Biochemist: We have a nanobody and its target, the penicillinase repressor from Floricoccus, or possibly one domain of it.

Target: MQKINPKELEILDILWNKAVPMTSKDILEADSNLVMSTIQSTLKKLLKKELVVVDGITYSGTVLTRTYVPTLSQEEFVLNQYKGLDAKNLVSLLIANTDESNRKATISEIDKIVKEAKKSL

Starting nanobody: QVQLQESGGGLVQAGDSLRLSCAASGRTLSINFMGWFRQAPGKEREFVAGIFRVVGSTHYADFVKGRFTISRDNVKNTVYLQMNSLKPEDTAVYYCAAIRRGPYSPYEEDYDYWGQGTQVTVSS

Backbone model:
């Protein structure tokens, strides 16, 4: 289990919710409670933990600017952080927490995933 | 360990379209970036296109010029290369490749896993 401090999780949450490659400036603009020095030091820690990587290097005028992407989806991160999650209980909770109007579609997508997984048995 | 299997190659006419697939199996959650290289006879292997697994950010070689589109299906662990407006100079063996936990790279030495390749032949 990898220890994640609150600022690391805050930046990961921004990356997951925006779902596009982001520069340090993009992260700063997404959360007014952060400052650039904290963002840069936190990204360095996330790079070392392999929870983010550089997507690309681009120019903004004459300055090289890195974009960052997460290496795990939010769901993959949760599964890595919490050992012993029970698949039956987790799926039941996800269905139960779905709005009535979306529940049928959610169950249909889960069924499709289970059917695809059965092809590998 | 990760295994990559290409499919969809073949013989087509100039101007035609072709879709390549690369299915990944094994410990695929460790893969960060998947892409395609190609190698024409007597030439160096060159980057074509690639896509990040989680965010879906894409990178294309300049020679693609919007003719090729890369996409993914994370449920099937498969990456697709849609190749439109094919030209005879696109004739090559196309290789699927993947980077484990690294950033995007256009350089073949940075890729950890390789497929066996699929031949694409474009005739006039």
């Amino acid at each position: 289990m990898q220890k994640i401090n609150p600022k690391e999780l805050e930046i990961l949450d921004i990356l997951w919710n925006k779902a596009v490659p982001m520069t340090s400036k993009d992260i700063l603009e997404a959360d007014s409670n952060l400052v650039m020095s904290t963002i840069q030091s936190t990204l360095k820690k996330l790079l070392k933990k392999e929870l983010v990587v550089v997507d690309g290097i681009t120019y903004s005028g004459t300055v090289l600017t890195r974009t960052y992407v997460p290496t795990l989806s939010q769901e993959e991160f949760v599964l890595n952080q919490y050992k012993g999650l029970d698949a039956k209980n987790l799926v039941s909770l996800l269905i139960a927490n779905t709005d009535e109007s979306n529940r049928k579609a959610t169950i249909s997508e889960i069924d499709k995933i289970v059917k695809e997984a059965k092809k590998s048995l | 360990q990760v295994q990559l299997q290409e499919s969809g190659g073949g013989l087509v006419q100039a101007g035609d379209s072709l879709r390549l697939s690369c299915a990944a199996s094994g410990r695929t959650l460790s893969i960060n970036f998947m892409g395609w290289f190609r190698q024409a006879p007597g030439k160096e292997r060159e980057f074509v296109a690639g896509i990040f697994r989680v965010v879906g950010s894409t990178h294309y070689a300049d020679f693609v010029k919007g003719r090729f589109t890369i996409s993914r299906d994370n449920v099937k662990n498969t990456v697709y290369l849609q190749m439109n407006s094919l030209k005879p100079e696109d004739t090559a063996v196309y290789y699927c490749a993947a980077i484990r936990r690294g950033p995007y790279s256009p350089y073949e030495e940075d890729y950890d896993y390789w497929g066996q390749g699929t031949q694409v032949t474009v005739s006039s």

How does it sit?

Structural biologist: Mostly through CDR2, numbering sequentially along each chain. Its Phe52, Val54 and Val55 cover the target's Val69 to Ser73, while its Ser57 and His59 hydrogen-bond to target Asp55, on a strand. The nanobody's Arg53 pairs with target Glu76, and its CDR3 Arg101 with Glu50. All structures and binding effects here are computed predictions, not measurements.

Biochemist: Nanobody Val54 rests on target Thr71, Leu72 and Ser73. Does valine 54 to tyrosine, with arginine 101 to proline, strengthen binding?

Structural biologist: No, predicted binding weakens. The tyrosine reaches target Trp16, but the Glu50 salt bridge goes, as does nanobody Arg53's hydrogen bond to the Thr71 backbone. Those losses may outweigh the new contact.

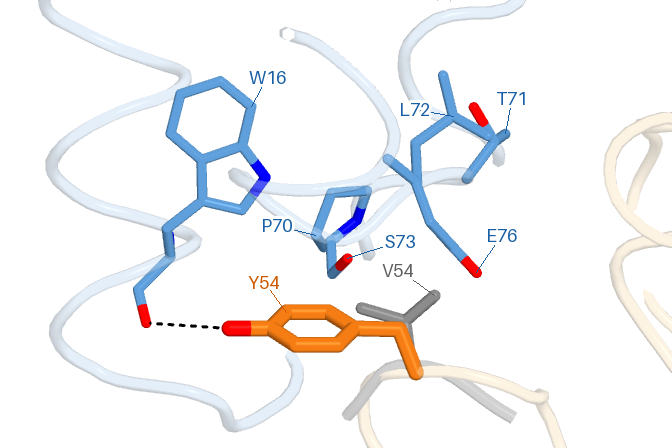
Valine 54 to tyrosine near target Trp16 and Leu72, with the old side chain gray, the new orange and the target blue. Only one of the repeated predictions is pictured each time, with dashes for its possible hydrogen bonds; the description keeps to bonds found in a majority of the models.

Biochemist: Phe52 lies against target Asp55 and Val69. Should I expect better or worse binding from phenylalanine 52 to leucine with arginine 101 to alanine?

Structural biologist: Worse; predicted binding drops. Leucine keeps both neighbors, but alanine only grazes Glu50, and nanobody Ser57 and His59 lose contacts. Both smaller side chains could contribute.

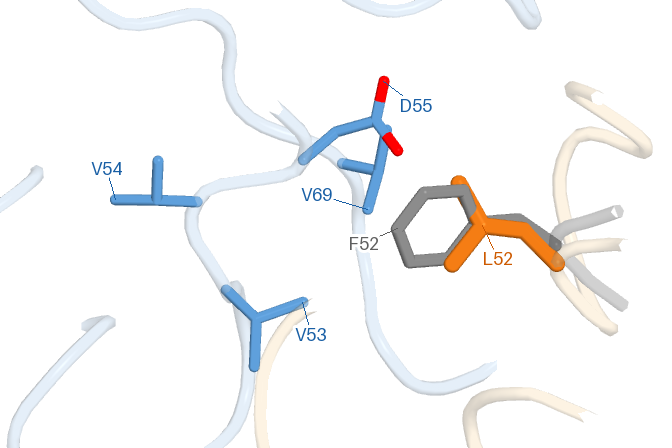
Phenylalanine 52 to leucine beside target Asp55 and Val69.

Biochemist: CDR1's Leu29 touches target Glu76. Is binding diminished by leucine 29 to arginine plus arginine 101 to tyrosine, at the Glu50 salt bridge?

Structural biologist: No, it is predicted to improve, making this mutant the reference. Tyr101 lies against target Glu50, Val53 and Thr71 and hydrogen-bonds to the backbone of Leu47 and Val52. Arg29 brings positive charge beside Glu76. Either could explain the gain.

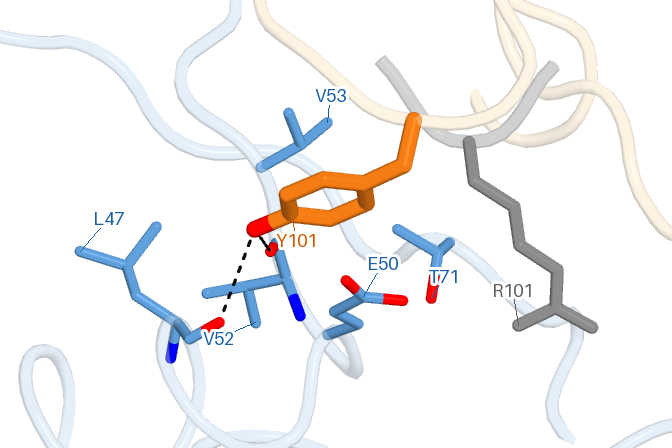
Arginine 101 to tyrosine among target Leu47, Glu50, Val52, Val53 and Thr71.

Biochemist: Phe52 now touches target Val53 too, and CDR3's Tyr104 just brushes target Val54 and Asp55. True or false: phenylalanine 52 to arginine with tyrosine 104 to arginine would favor binding.

Structural biologist: True, by a large predicted margin, and both join the reference. Each arginine forms a salt bridge with Asp55, and Arg104 also bonds to it backbone to backbone. That charge pairing apparently more than repays the hydrogen bonds to Asp55 that nanobody Ser57 and His59 give up.

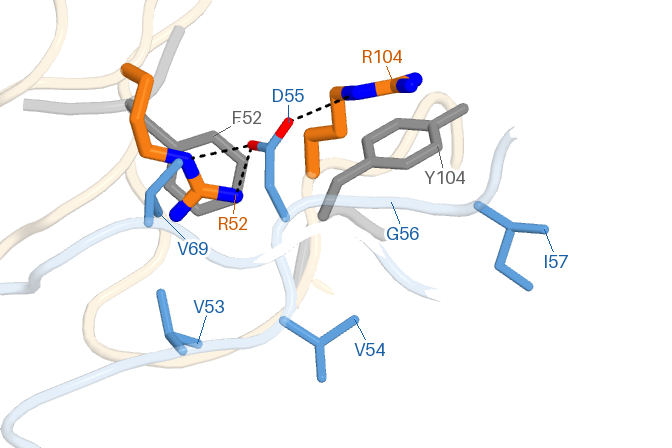
Phenylalanine 52 to arginine and tyrosine 104 to arginine around target Asp55.

Biochemist: Nanobody Val55 contacts target Ala19, Pro21, Val69 and Pro70, and Tyr101 lies across Glu50, Val53 and Thr71. Does valine 55 to alanine with tyrosine 101 to lysine beat the reference?

Structural biologist: No, modeled binding weakens greatly. Alanine retains only Val69, and lysine offers just a salt bridge to Glu50. Lost packing at both sites is the likely cost.

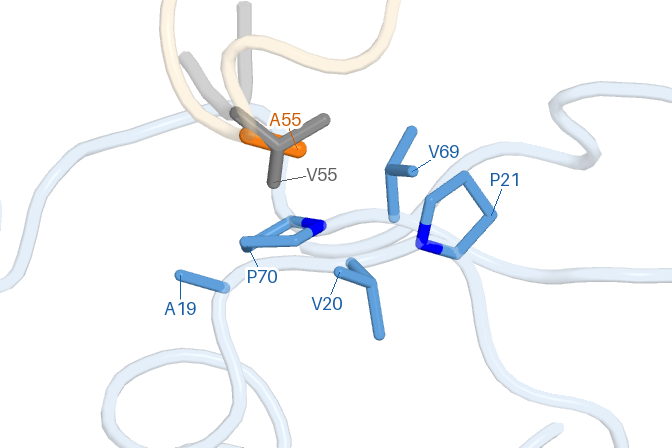
Valine 55 to alanine near target Ala19, Pro21, Val69 and Pro70.

Biochemist: I'm considering arginine 52 to methionine with valine 54 to phenylalanine, changing the contacts to target Asp55 and Val69, and to Thr71 through Ser73. Better or worse?

Structural biologist: Far worse in the prediction, with no reliable placement on the target. Methionine cannot form a salt bridge and phenylalanine may be too bulky, but there are no contacts to confirm either idea.

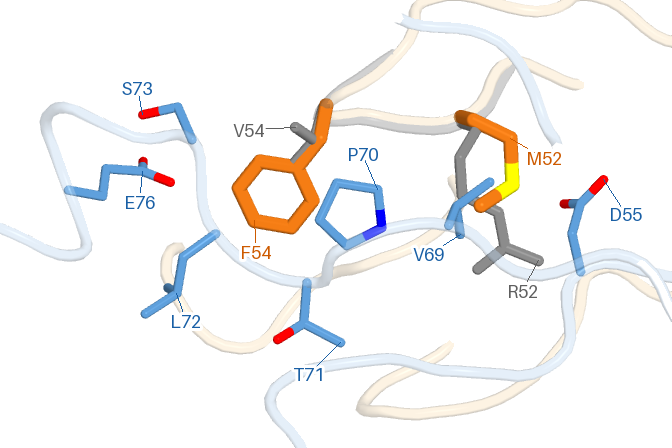
Arginine 52 to methionine and valine 54 to phenylalanine, laid onto the reference pose near target Asp55 and Leu72.

Biochemist: CDR3's Pro103 touches target Val54, and Arg104 holds Asp55. Is binding diminished by proline 103 to serine with arginine 104 to valine?

Structural biologist: Yes, sharply, by prediction. Serine hydrogen-bonds to the backbone of target Val54, but the new valine loses both the salt bridge and the backbone bond to Asp55. That probably hurts, and removing proline may also loosen the loop.

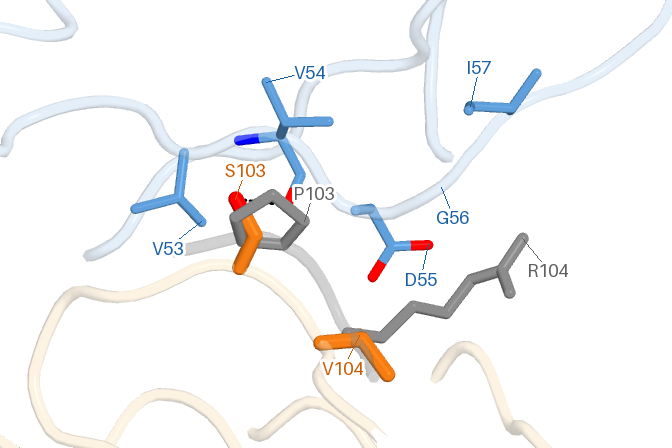
Proline 103 to serine and arginine 104 to valine beside target Val54 and Asp55.

Biochemist: True or false: tyrosine 101 to arginine, by target Glu50, with arginine 104 to tyrosine, at Asp55, would favor binding.

Structural biologist: False; it is expected to disfavor binding strongly. Arg101 regains its Glu50 salt bridge, while Tyr104 keeps only the backbone bond to Asp55. A charge pair at one site apparently cannot stand in for the other.

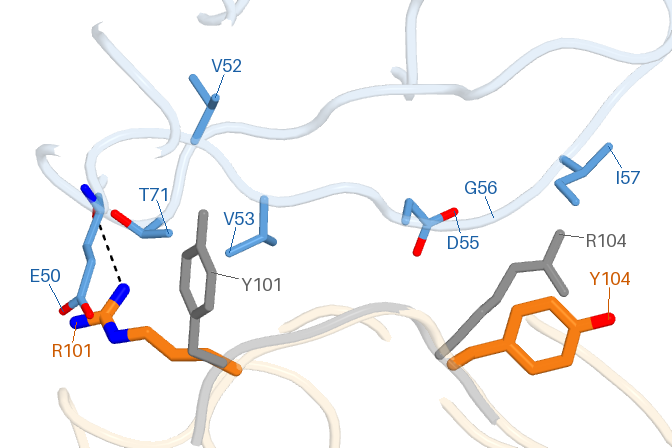
Tyrosine 101 to arginine and arginine 104 to tyrosine near target Glu50 and Asp55.

Biochemist: Does tyrosine 101 to arginine, again by Glu50, strengthen binding when paired with glutamate 109 to serine? That CDR3 glutamate has no lasting target contact.

Structural biologist: No; predicted binding roughly matches the reference, which stays. Arg101 trades the ring's wider packing for a salt bridge and a backbone hydrogen bond with Glu50, and Ser109 makes no steady contact. Unless the serine compensates, this points to position 104 for the previous mutant's loss.

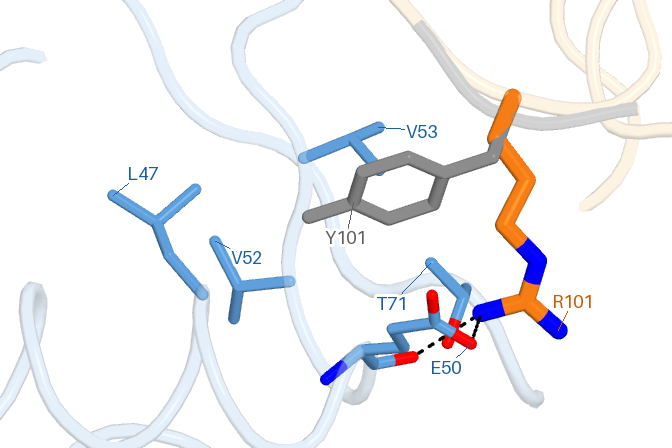
Tyrosine 101 to arginine beside target Glu50, Val53 and Thr71.

Biochemist: Arg52 pairs with target Asp55, and Ser57 touches Pro21. If I order arginine 52 to lysine with serine 57 to proline, will it bind better or worse?

Structural biologist: Much worse, the prediction says, and no dependable complex emerges. Lysine keeps the charge but lacks arginine's forked hydrogen-bonding tip, and proline could distort CDR2. Either is plausible.

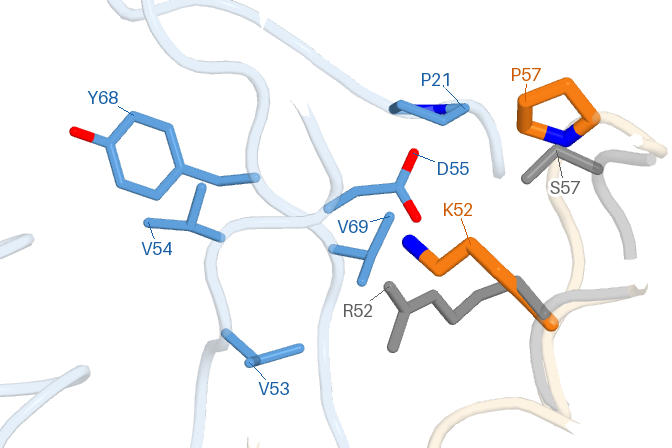
Arginine 52 to lysine and serine 57 to proline, laid onto the reference pose near target Asp55 and Pro21.

Biochemist: Arg29 lies against target Glu76, and nanobody Val54 against Thr71 to Ser73. Is binding diminished by arginine 29 to glycine with valine 54 to serine?

Structural biologist: Yes, predicted binding falls. Glycine lets go of Glu76. Serine hydrogen-bonds to the backbone of target Pro70 but leaves Ser73, and nanobody Val55 comes off Pro21. One new bond seemingly cannot offset the lost packing.

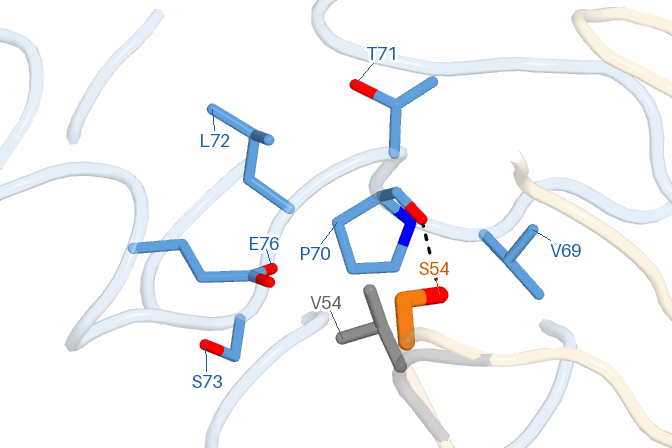
Valine 54 to serine beside target Pro70 through Ser73.

Biochemist: True or false: valine 54 to isoleucine, on that same target loop, with arginine 104 to histidine, at Asp55, would favor binding.

Structural biologist: False; the models disfavor it. Isoleucine keeps valine's contacts and adds Pro70. Histidine preserves the packing and backbone bond with Asp55 but not the salt bridge, making it the likelier cause.

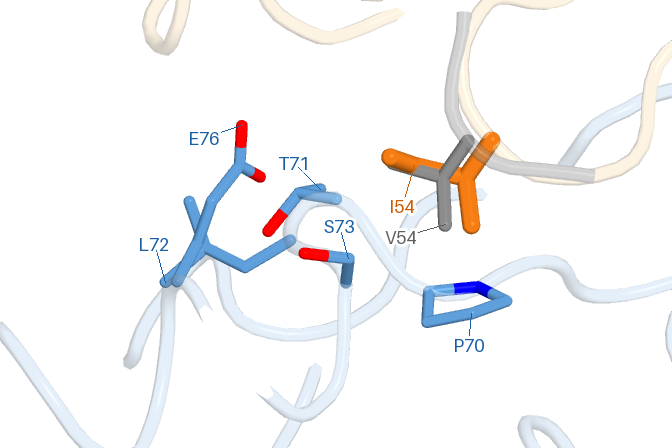
Valine 54 to isoleucine beside target Pro70 through Ser73.

Biochemist: Arg52 and Arg104 both pair with target Asp55. Does arginine 52 to glutamate with arginine 104 to methionine give stronger binding?

Structural biologist: No, predicted binding is far weaker, and the placement is unreliable. Neither replacement can pair with Asp55, and glutamate would presumably repel it.

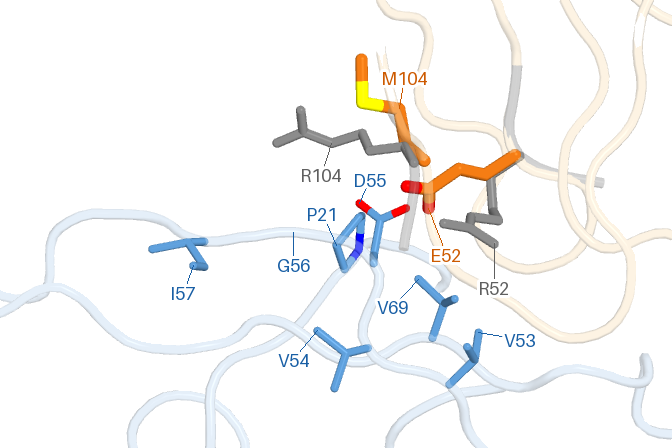
Arginine 52 to glutamate and arginine 104 to methionine, laid onto the reference pose around target Asp55.

Biochemist: At those same Asp55 contacts, would arginine 52 to isoleucine with arginine 104 to valine bind better or worse?

Structural biologist: Far worse as modeled, again without a trustworthy arrangement. No negative charge is added here, suggesting that short, nonpolar side chains simply leave the aspartate unsatisfied.

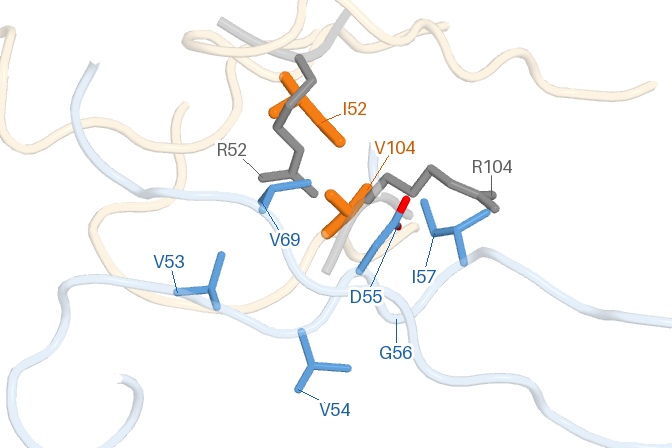
Arginine 52 to isoleucine and arginine 104 to valine near target Asp55 and Val69.

Biochemist: In CDR1, Ile31 has no steady target contact and Asn32 touches target Thr71. Is binding diminished by isoleucine 31 to threonine with asparagine 32 to threonine?

Structural biologist: No, predicted binding is enhanced, and this mutant becomes the reference. Thr32 still touches Thr71, Thr31 stays clear, and nanobody Pro103 loses its contact with target Val54. The contacts don't explain the gain.

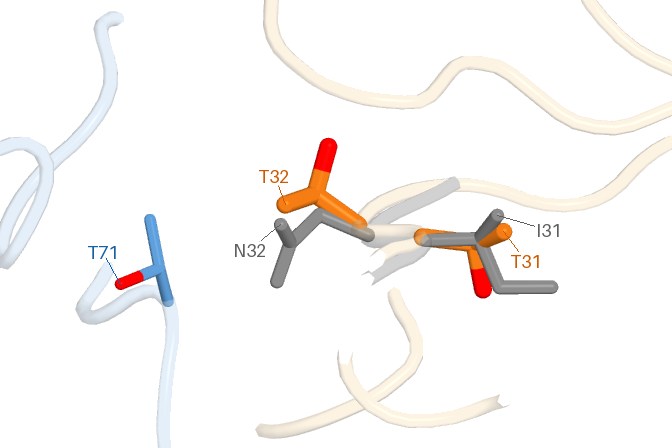
Isoleucine 31 to threonine and asparagine 32 to threonine near target Thr71.

Biochemist: True or false: arginine 52 to lysine, at target Asp55 and Val69, with serine 57 to histidine, at Pro21, would favor binding.

Structural biologist: False; predicted binding drops steeply, with no convincing placement. Lysine has now fared badly with two different partners, hinting that charge alone is insufficient, though both mutants also remove Ser57.

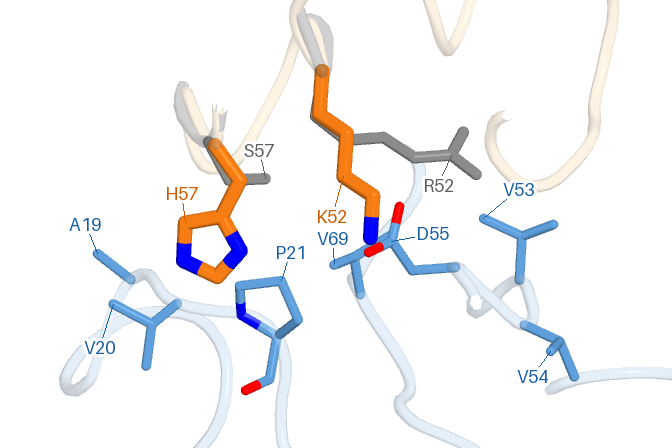
Arginine 52 to lysine and serine 57 to histidine, laid onto the reference pose near target Asp55 and Pro21.

Biochemist: Nanobody Val55 touches target Ala19, Val69 and Pro70, while Tyr101 spans Glu50, Val53 and Thr71 and bonds to nearby backbone. Does valine 55 to serine with tyrosine 101 to proline strengthen binding?

Structural biologist: No, it is predicted to weaken greatly, and the complex is uncertain. Serine probably suits that nonpolar patch poorly, and proline lacks tyrosine's reach and hydroxyl.

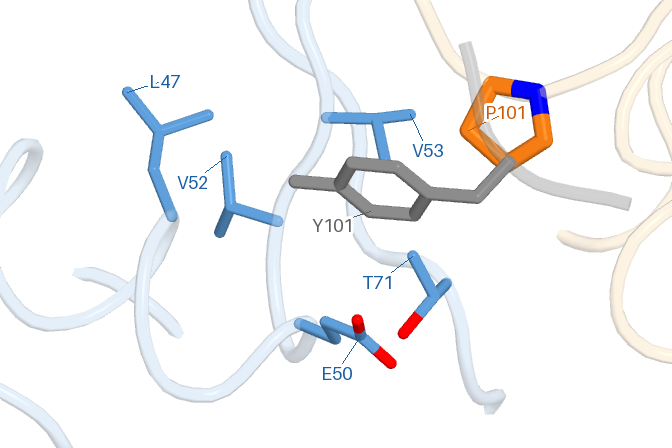
Tyrosine 101 to proline near target Leu47, Glu50, Val52 and Val53.

Biochemist: Which design is best overall?

Structural biologist: The one carrying Arg29, Thr31, Thr32, Arg52, Tyr101 and Arg104. Its interface is confidently modeled, and it is predicted to bind far better than the starting nanobody.

Final nanobody: QVQLQESGGGLVQAGDSLRLSCAASGRTRSTTFMGWFRQAPGKEREFVAGIRRVVGSTHYADFVKGRFTISRDNVKNTVYLQMNSLKPEDTAVYYCAAIRYGPRSPYEEDYDYWGQGTQVTVSS

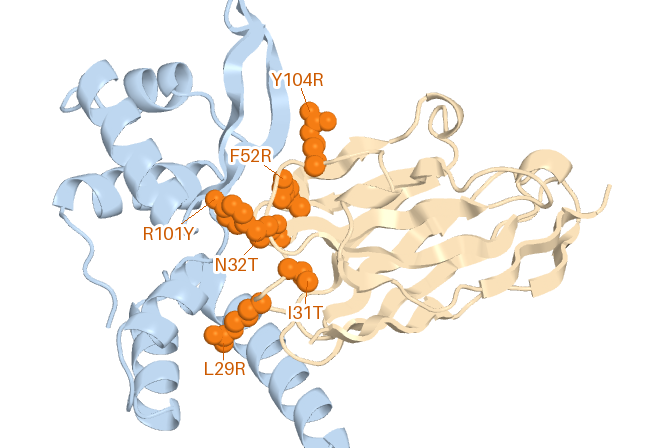
The whole final complex, target pale blue and nanobody pale orange, with changed side chains as orange spheres.

Biochemist: So what does this target want?

Structural biologist: The predictions favor positive charge facing its acidic residues, above all arginines at nanobody positions 52 and 104 around target Asp55. In the final model, the nanobody's Arg29 and Arg53 also pair with Glu76, and its Arg100 with Glu50. Position 101 suits a long side chain that packs and hydrogen-bonds to the target's backbone, either tyrosine or apparently arginine. Compact nonpolar valines at 54 and 55 cover the target's Val69 to Ser73, and threonines at 31 and 32 are favored for unclear reasons.

Because replacements come in pairs, individual credit is inferred. Still, the predictions argue against giving up either arginine at Asp55, even for lysine or histidine, against aromatic rings at 54, against shrinking either valine, and against proline or alanine at 101.